# An antibody Fv against translation initiation factor IF-1

Our target is translation initiation factor IF-1 from Myxococcota, and our binder is an antibody Fv. Every structure and binding outcome here comes from computation, and none from experiment.

Target sequence: MSTRKRRPGGRRKKKKKKRKDFDGPQEQRDDHIKLEGVVTNVFAGGQFEVETDAGTKVRAQLCGRMRKFRIRVILGDRVTVALSPYDLTHGMIVYRAK

Starting design: VH: QVQLQESGPGLVKPSETLSLTCTVSGGSSSTIIILSGWIRQPPGKGLEWIGSILKPRRTKYNPSLKSRVTISVDTSKNQFSLKMNSMTAADTAVYYCARTEIELLDKSGKDPLIIKMYWGQGTLVTVSS VL: QSALTQPPSVSGAPGQRVAISCTGSSAIIGFGDNLHWYQQLPRTAPKLLIYGNNQRSSGVPDRFSGSQSGTSASLVITGLQPEDEADYFCQSYDRREEAAVFGTGTKVTVL

Backbone model:
């Protein structure tokens, strides 16, 4: 029970804690494009390749909520990716189906 | 059939604020995602992206300009606007409005995303005392 | 200051093939199908030619083609025509800076 909590680092409070990658817009964004697909590759650093049902491939990482709740995503999982209209080849995995 | 037209002053004094409006006509409401933006081109030079807007409070700006740029949209008038503070001679350029329409195909379809892009004619803005 | 570099100019005779390179860091180019090409005829607004590395926009002749490999992309014009004399810009998205980035531009001259 002595290792229940670990803060990331003291210096992070000195600089504004806004981390656009963690609590990013994909979870509250109705202007992102949501596509369903299957995980076709898993890369280092928490990166995934997803082949969408339309046959396109995207590079994605887990959204902040899924990382916070330690949701695991592996090869072959069916997922939903959220893409910014600014970059249709990269996005966030926002949901894992069974 | 979509047409864009820039409007605003062609001459701005140093330190003043540029205000431009882009009026969109002929557009379809059936388009799923619309990205409206501003690009500029100094005379004889290349293109520089200023910023883009998806909807109110969903904007992205060129980091080098972000501190003095605001882009807004007025859907009731089919218009979007650029406001740029603290103009200098280095800001003299042709200013273009642009509209990107992204059509999502059904997830059962085989066709890729369809992207259409429309540009205004451009308006020269000169910053001179 | 563009992070996408193009040759300042290329030239060819009518009917020949020309190629325009666009190179940048791996942060800007080489992450899938996100590289676009624009044609700008003299005194006109740019026009989208190629999107998603290799997809021709509506009405673009098939003598225009795009490709991307590694941190480099290429626009190829075969069967060069006098009306192809224009400036050409590549464009990508810098995900680190969250910004669209245009290339330095290439003037194509038809001899």
């Amino acid at each position: 029970m002595s290792t229940r909590k670990r803060r990331p680092g003291g210096r992070r409070k000195k600089k504004k804690k806004k981390r656009k990658d963690f609590d990013g817009p994909q979870e509250q964004r109705d202007d992102h494009i949501k596509l369903e697909g299957v995980v076709t590759n898993v890369f280092a650093g928490g990166q995934f390749e997803v082949e969408t049902d339309a046959g396109t491939k995207v590079r994605a990482q887990l959204c902040g909520r899924m990382r916070k709740f330690r949701i695991r995503v592996i090869l072959g999982d069916r997922v939903t990716v959220a893409l910014s209209p600014y970059d249709l080849t990269h996005g966030m995995i926002v949901y894992r189906a069974k | 059939q979509v047409q864009l037209q820039e409007s605003g002053p062609g001459l701005v004094k140093p330190s003043e604020t540029l205000s431009l409006t882009c009026t969109v006509s002929g557009g379809s409401s059936s388009t799923i995602i619309i990205l409206s933006g501003w690009i500029r081109q100094p005379p004889g030079k290349g293109l520089e992206w200023i910023g883009s807007i998806l909807k109110p409070r969903r904007t992205k700006y060129n980091p080098s300009l972000k501190s003095r740029v605001t882009i807004s949209v007025d859907t009731s008038k089919n218009q979007f606007s650029l406001k740029m503070n603290s103009m200098t001679a280095a800001d003299t350029a042709v200013y273009y409005c642009a509209r990107t329409e992204i059509e999502l195909l059904d997830k059962s379809g085989k066709d890729p995303l369809i992207i259409k892009m429309y540009w205004g004619q451009g308006t020269l803005v000169t910053v001179s005392s | 200051q563009s992070a996408l570099t193009q040759p300042p100019s290329v030239s060819g005779a009518p009917g020949q093939r020309v190629a325009i390179s666009c190179t940048g860091s791996s942060a800007i180019i080489g992450f899938g199908d996100n590289l676009h090409w624009y044609q700008q005829l003299p005194r006109t607004a740019p026009k989208l030619l190629i999107y998603g590395n290799n997809q021709r926009s509506s009405g673009v002749p098939d003598r225009f083609s795009g490709s991307q490999s590694g941190t480099s992309a290429s626009l190829v014009i075969t069967g060069l025509q006098p009306e192809d004399e224009a400036d050409y810009f590549c464009q990508s998205y810098d995900r680190r800076e969250e910004a669209a980035v245009f290339g330095t531009g290439t003037k194509v001259t038809v001899l």

H: marks the heavy chain, L: the light chain, and residues without a prefix belong to the target. Numbering runs sequentially along each chain, not by an antibody scheme.

The starting design sits over the target loop from Pro85 to Thr89. H:Leu35, H:Ser52, H:Leu54, H:Lys60 and L:Tyr93 gather around Tyr86, while H:Ile33 and H:Ile102 rest against Ile33 and Pro85. To one side, H:Lys55 and H:Arg58 form salt bridges with Asp30 and Asp31. The light chain also reaches Asp87, Thr89 and His90.

Each step makes one mutation in the parent, meaning the best design so far.

## Around Tyr86

We begin with H:Lys60 to Leu, and predicted affinity decreases. In the parent, this CDR-H2 lysine lies against Tyr86; with leucine, the complex cannot be placed reliably. A branched side chain may be a poor substitute for lysine's long, flexible one.

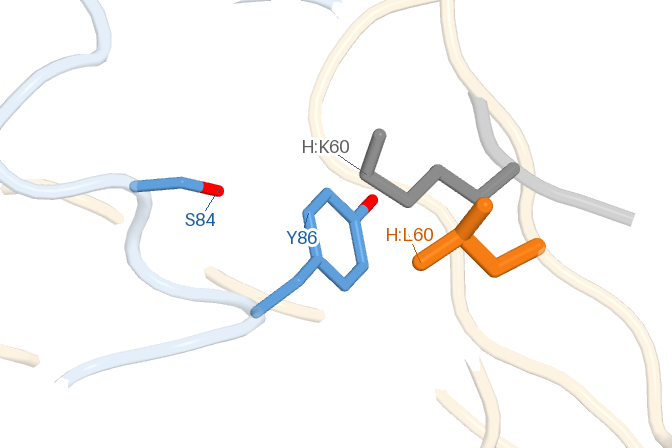
H:Lys60 to Leu near Ser84 and Tyr86, with the old side chain gray, the new one orange and target residues blue. Each close-up shows one of several predicted models, with close polar atoms joined by dashes; only those that persist from model to model count as bonds in the text.

Next comes H:Leu35 to Pro, in CDR-H1, which is predicted to bind more weakly. The leucine touches Tyr86, and the variant has no dependable binding arrangement. Proline offers less nonpolar reach and constrains the backbone, and either could matter.

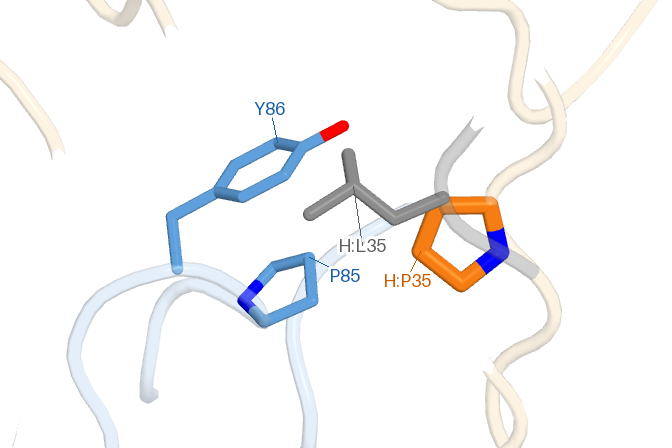
H:Leu35 to Pro, shown with Pro85 and Tyr86.

With H:Ser52 to Thr, in CDR-H2, the modelled interaction is about unchanged. Both residues touch Tyr86 and make a hydrogen bond to it that involves backbone. The pose shifts and L:Phe31 picks up Phe43, without a clear benefit. An extra methyl group seems tolerable, but we keep the parent.

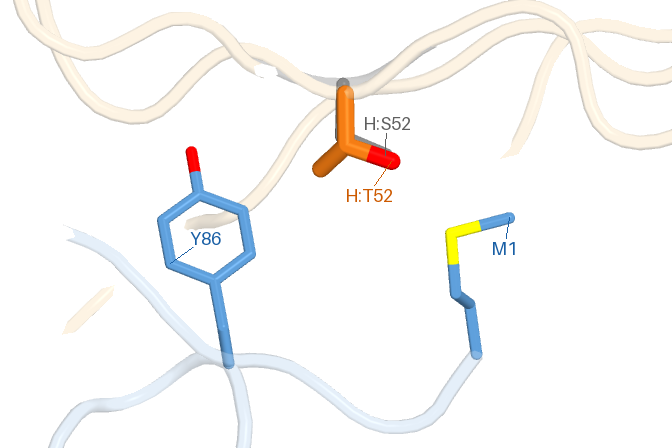
H:Ser52 to Thr with Met1 and Tyr86, the old binder overlaid on the new pose.

At the same position, H:Ser52 to Asp weakens the modelled interaction. The serine's contacts with Tyr86 give way to an uncertain pose. Aspartate is fairly small, but its charge may be costly to bury beside an aromatic ring.

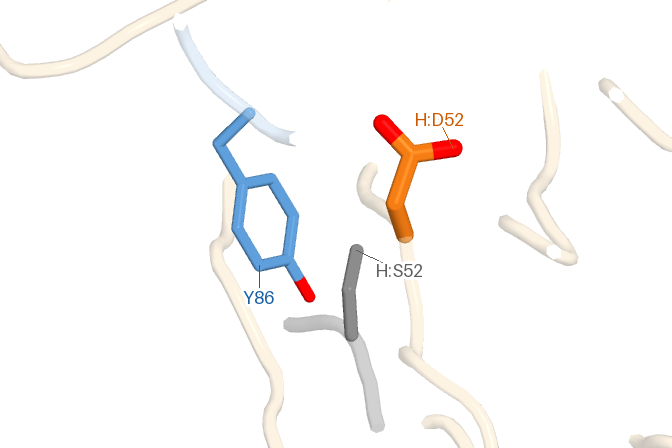
H:Ser52 to Asp beside Tyr86.

H:Leu35 to Asn lowers predicted affinity, and again no reliable pose emerges. Asparagine is close to leucine in size, but polar. Taken with proline, it suggests that Tyr86 is best served here by a substantial nonpolar side chain.

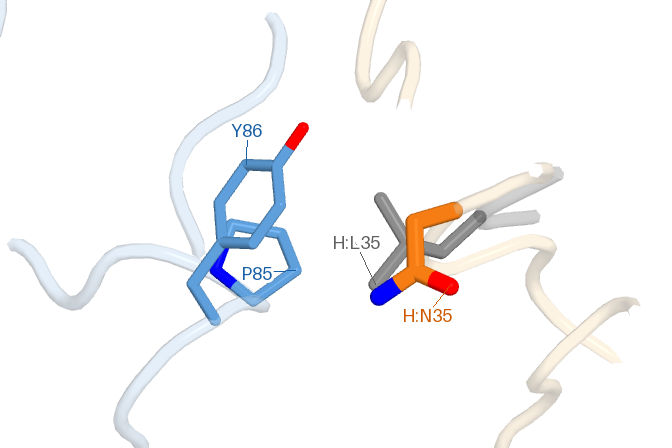
H:Leu35 to Asn near Pro85 and Tyr86, the variant overlaid on the parent's pose.

## From Ile33 across to the Pro85 loop

We turn to CDR-H3 with H:Ile102 to Phe, which is predicted to bind more tightly. Isoleucine touches Ile33 and Pro85; phenylalanine keeps both and reaches Leu88 as well. Nearby, H:Ile33 gains contact with His32. The broader ring probably covers this hydrophobic patch more completely, and the variant becomes the parent.

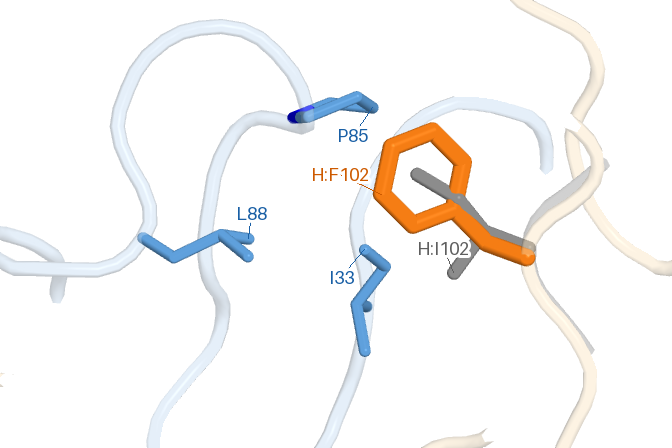
H:Ile102 to Phe among Ile33, Pro85 and Leu88, the old binder overlaid on the new pose.

In CDR-L3, L:Tyr93 to Arg makes the modelled interaction weaker. Arginine keeps the tyrosine's contacts with Tyr86 and Asp87 and even adds a salt bridge to Asp87. But the pose shifts, and H:Leu113 leaves Leu88. The new charge pair apparently does not repay the lost ring and disturbed fit.

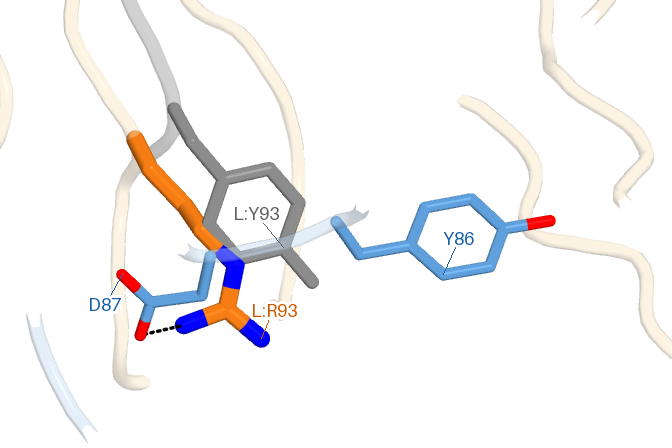
L:Tyr93 to Arg next to Tyr86 and Asp87.

With L:Tyr93 to Trp, predicted affinity increases. The partners are still Tyr86 and Asp87, and elsewhere H:Ile32 comes against Ile33. Compared with arginine, this suggests that a broad aromatic face is worth more here than a complementary charge. We carry the tryptophan forward alongside H:Phe102.

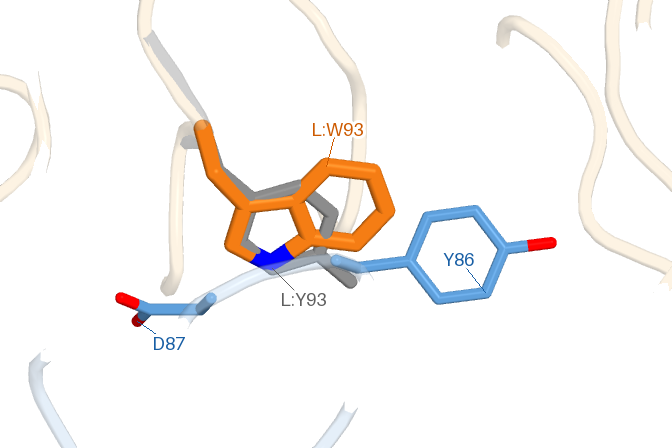
L:Tyr93 to Trp with Tyr86 and Asp87, the old binder overlaid on the new pose.

H:Ile33 to Glu, in CDR-H1, is predicted to bind more weakly. The isoleucine touches Asp31, Ile33 and Pro85 in this parent, whereas glutamate retains only Ile33. The pose moves, breaking the H:Lys55 salt bridge to Asp30 and separating H:Leu113 from Ile33 and L:Phe31 from Val58. A carboxylate is probably unwelcome between a hydrophobic patch and an acidic loop.

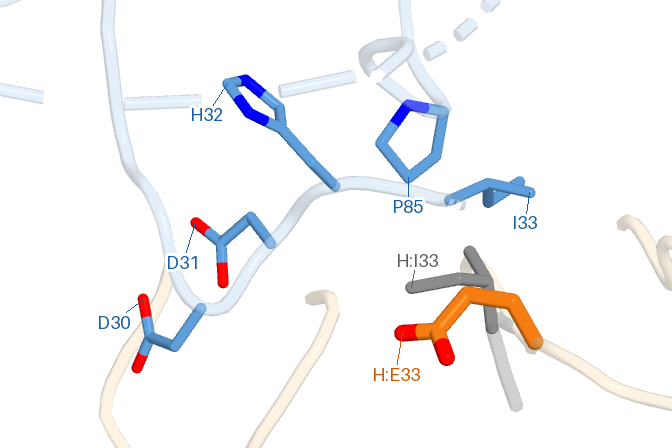
H:Ile33 to Glu, shown with Asp30, Asp31, His32, Ile33 and Pro85.

For H:Ser52 to Met, predicted affinity decreases sharply. Methionine still touches Tyr86, but the hydrogen bond is gone. Although H:Leu35 gains Pro85, H:Gly109 loses a backbone hydrogen bond to Ala54, and L:Phe31 loses His90. The long side chain may crowd the tyrosine, with effects that spread across the interface.

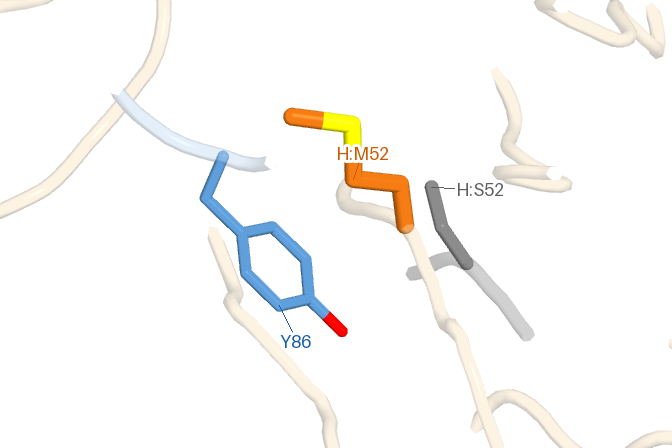
H:Ser52 to Met beside Tyr86.

## Along CDR-H3 and CDR-H2

Now take H:Asp106 to Tyr, in CDR-H3: the modelled interaction gets stronger. Neither residue makes a steady contact with the target, so direct contacts do not explain it. Further along the loop, H:Gly109 trades its backbone hydrogen bond with Ala54 for one with Glu36, and H:Lys110 settles against Glu36 in a salt bridge. The mutation may act by changing how the loop sits. This variant is our new parent.

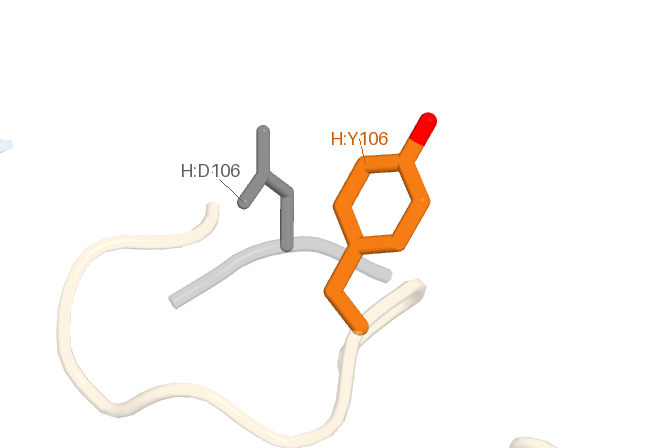
H:Asp106 to Tyr, with no target residue close enough to be drawn.

H:Lys60 to Ser decreases predicted affinity. Serine still touches Tyr86, but H:Leu54 no longer does. H:Leu104 also loses Leu35, and the H:Lys110 salt bridge to Glu36 disappears. Since leucine also fares worse than lysine here, lysine's length or charge may help hold the surrounding arrangement.

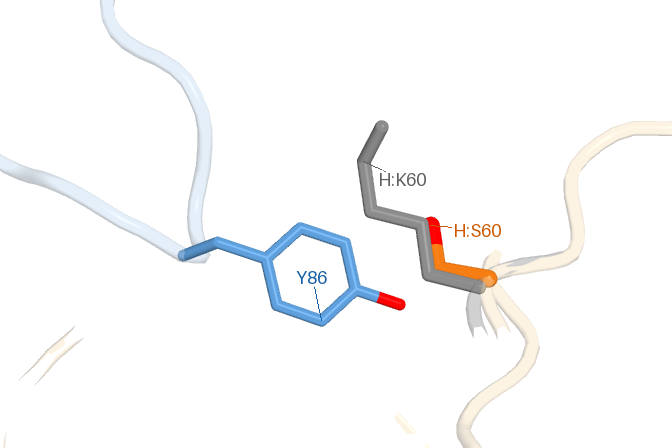
H:Lys60 to Ser next to Tyr86.

Reversing a charge with H:Asp111 to Arg leaves predicted affinity roughly where it was. Aspartate only grazes Leu35 and Ala54, and arginine only grazes Asp53 and Ala54. H:Gly109 and H:Lys110 lose their hold on Glu36, so the contacts do not account for the even result. The parent stays.

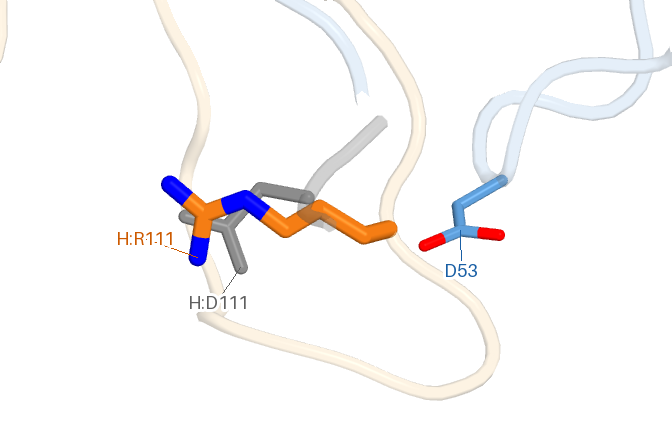
H:Asp111 to Arg near Asp53.

H:Phe102 to Val is predicted to bind much more weakly. The ring spans Ile33, Pro85 and Leu88, and with valine the binder has no reliable placement. Valine, isoleucine and phenylalanine are all hydrophobic, so size and reach are the likely difference.

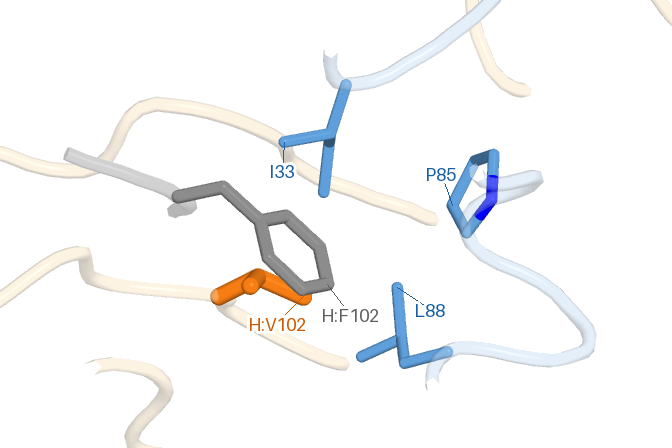
H:Phe102 to Val, shown with Ile33, Pro85 and Leu88.

After H:Gly109 to Asn, the modelled interaction is far weaker. Asparagine touches Glu36 but lacks glycine's backbone-to-backbone hydrogen bond with it. The pose shifts: H:Leu35 gains Pro85, and H:Arg58 gains a hydrogen bond to Tyr86 involving backbone. Meanwhile, H:Ile32 leaves Ile33, H:Leu104 leaves Leu35, and the H:Lys110 salt bridge breaks. Glycine's small size and flexibility probably let the loop approach the target strand closely.

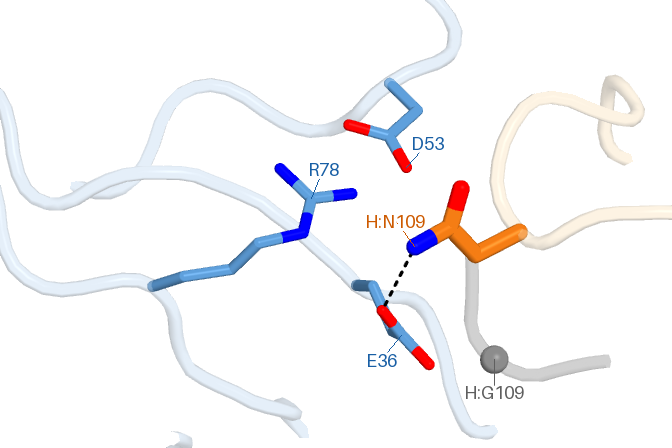
H:Gly109 to Asn with Glu36, Asp53 and Arg78, the old binder overlaid on the new pose.

H:Ser52 to Leu brings a large drop in predicted affinity. Where serine fits against Tyr86, leucine leaves the whole pose in doubt. Together, the variants here suggest a tight space that accepts a small, neutral hydroxyl side chain and resists charge or bulk.

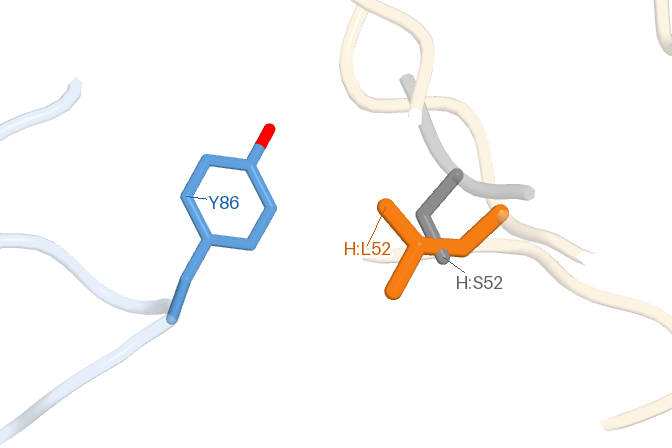
H:Ser52 to Leu beside Tyr86.

## The strand from Ile33 to Glu36

In CDR-H1, H:Ile32 to Phe is predicted to bind more weakly. Isoleucine rests on Ile33, while phenylalanine finds no steady partner. L:Asp33 gains Thr56, but H:Lys110 loses its salt bridge to Glu36. A larger hydrophobic group seems to help only where its shape fits the surface.

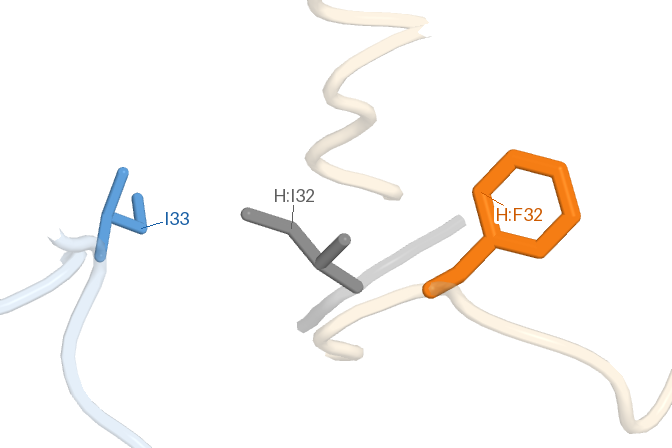
H:Ile32 to Phe near the target's Ile33.

With H:Leu104 to Tyr, in CDR-H3, predicted affinity decreases. Tyrosine keeps the contact with Leu35 and adds a hydrogen bond to the backbone of Lys34. However, H:Ile32 loses Ile33, and H:Lys110 loses its salt bridge to Glu36. Accommodating the ring may cost more than the new bond returns.

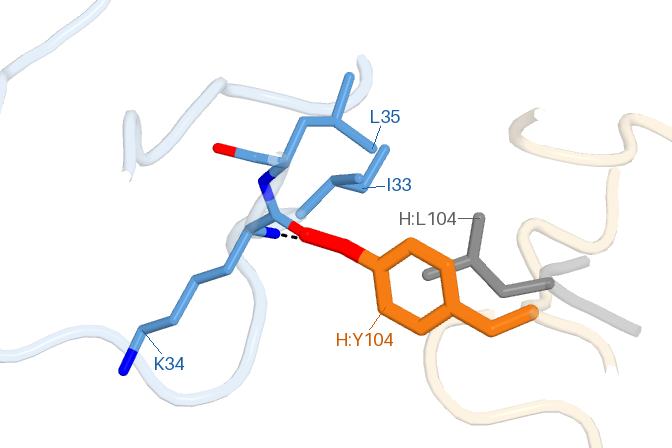
H:Leu104 to Tyr along Ile33, Lys34 and Leu35.

## What this target wants

The best design overall carries H:Ile102 to Phe, L:Tyr93 to Trp and H:Asp106 to Tyr. It is predicted to bind far more tightly than the start, though its modelled interface is only moderately certain.

Final design: VH: QVQLQESGPGLVKPSETLSLTCTVSGGSSSTIIILSGWIRQPPGKGLEWIGSILKPRRTKYNPSLKSRVTISVDTSKNQFSLKMNSMTAADTAVYYCARTEFELLYKSGKDPLIIKMYWGQGTLVTVSS VL: QSALTQPPSVSGAPGQRVAISCTGSSAIIGFGDNLHWYQQLPRTAPKLLIYGNNQRSSGVPDRFSGSQSGTSASLVITGLQPEDEADYFCQSWDRREEAAVFGTGTKVTVL

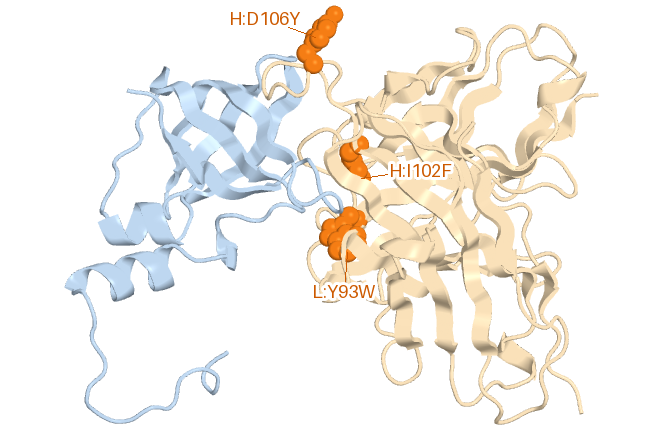
The whole final complex, with the target pale blue, the binder pale orange and side chains that differ from the start as orange spheres.

Around Tyr86, the predictions favor a close-fitting enclosure: leucine at H:35, serine or threonine at H:52, lysine at H:60 and a broad aromatic, preferably tryptophan, at L:93. Over Ile33, Pro85 and Leu88, they favor hydrophobic cover, with phenylalanine at H:102 and isoleucine at H:32 and H:33.

Along the target strand, they favor leucine at H:104 against Leu35 and glycine at H:109 for backbone pairing with Glu36. Tyrosine is preferred to aspartate at H:106, apparently for indirect reasons. Salt bridges from H:Lys55, H:Arg58 and H:Lys110 meet Asp30, Asp31 and Glu36, although none of those binder residues is itself varied.

The predictions argue against bulk or negative charge at H:52, an acid at H:33, proline or asparagine at H:35, a small side chain at H:102 and replacing the glycine at H:109. They also disfavor the rings tried at H:32 and H:104, and caution against gaining a salt bridge or hydrogen bond at the expense of the surrounding fit.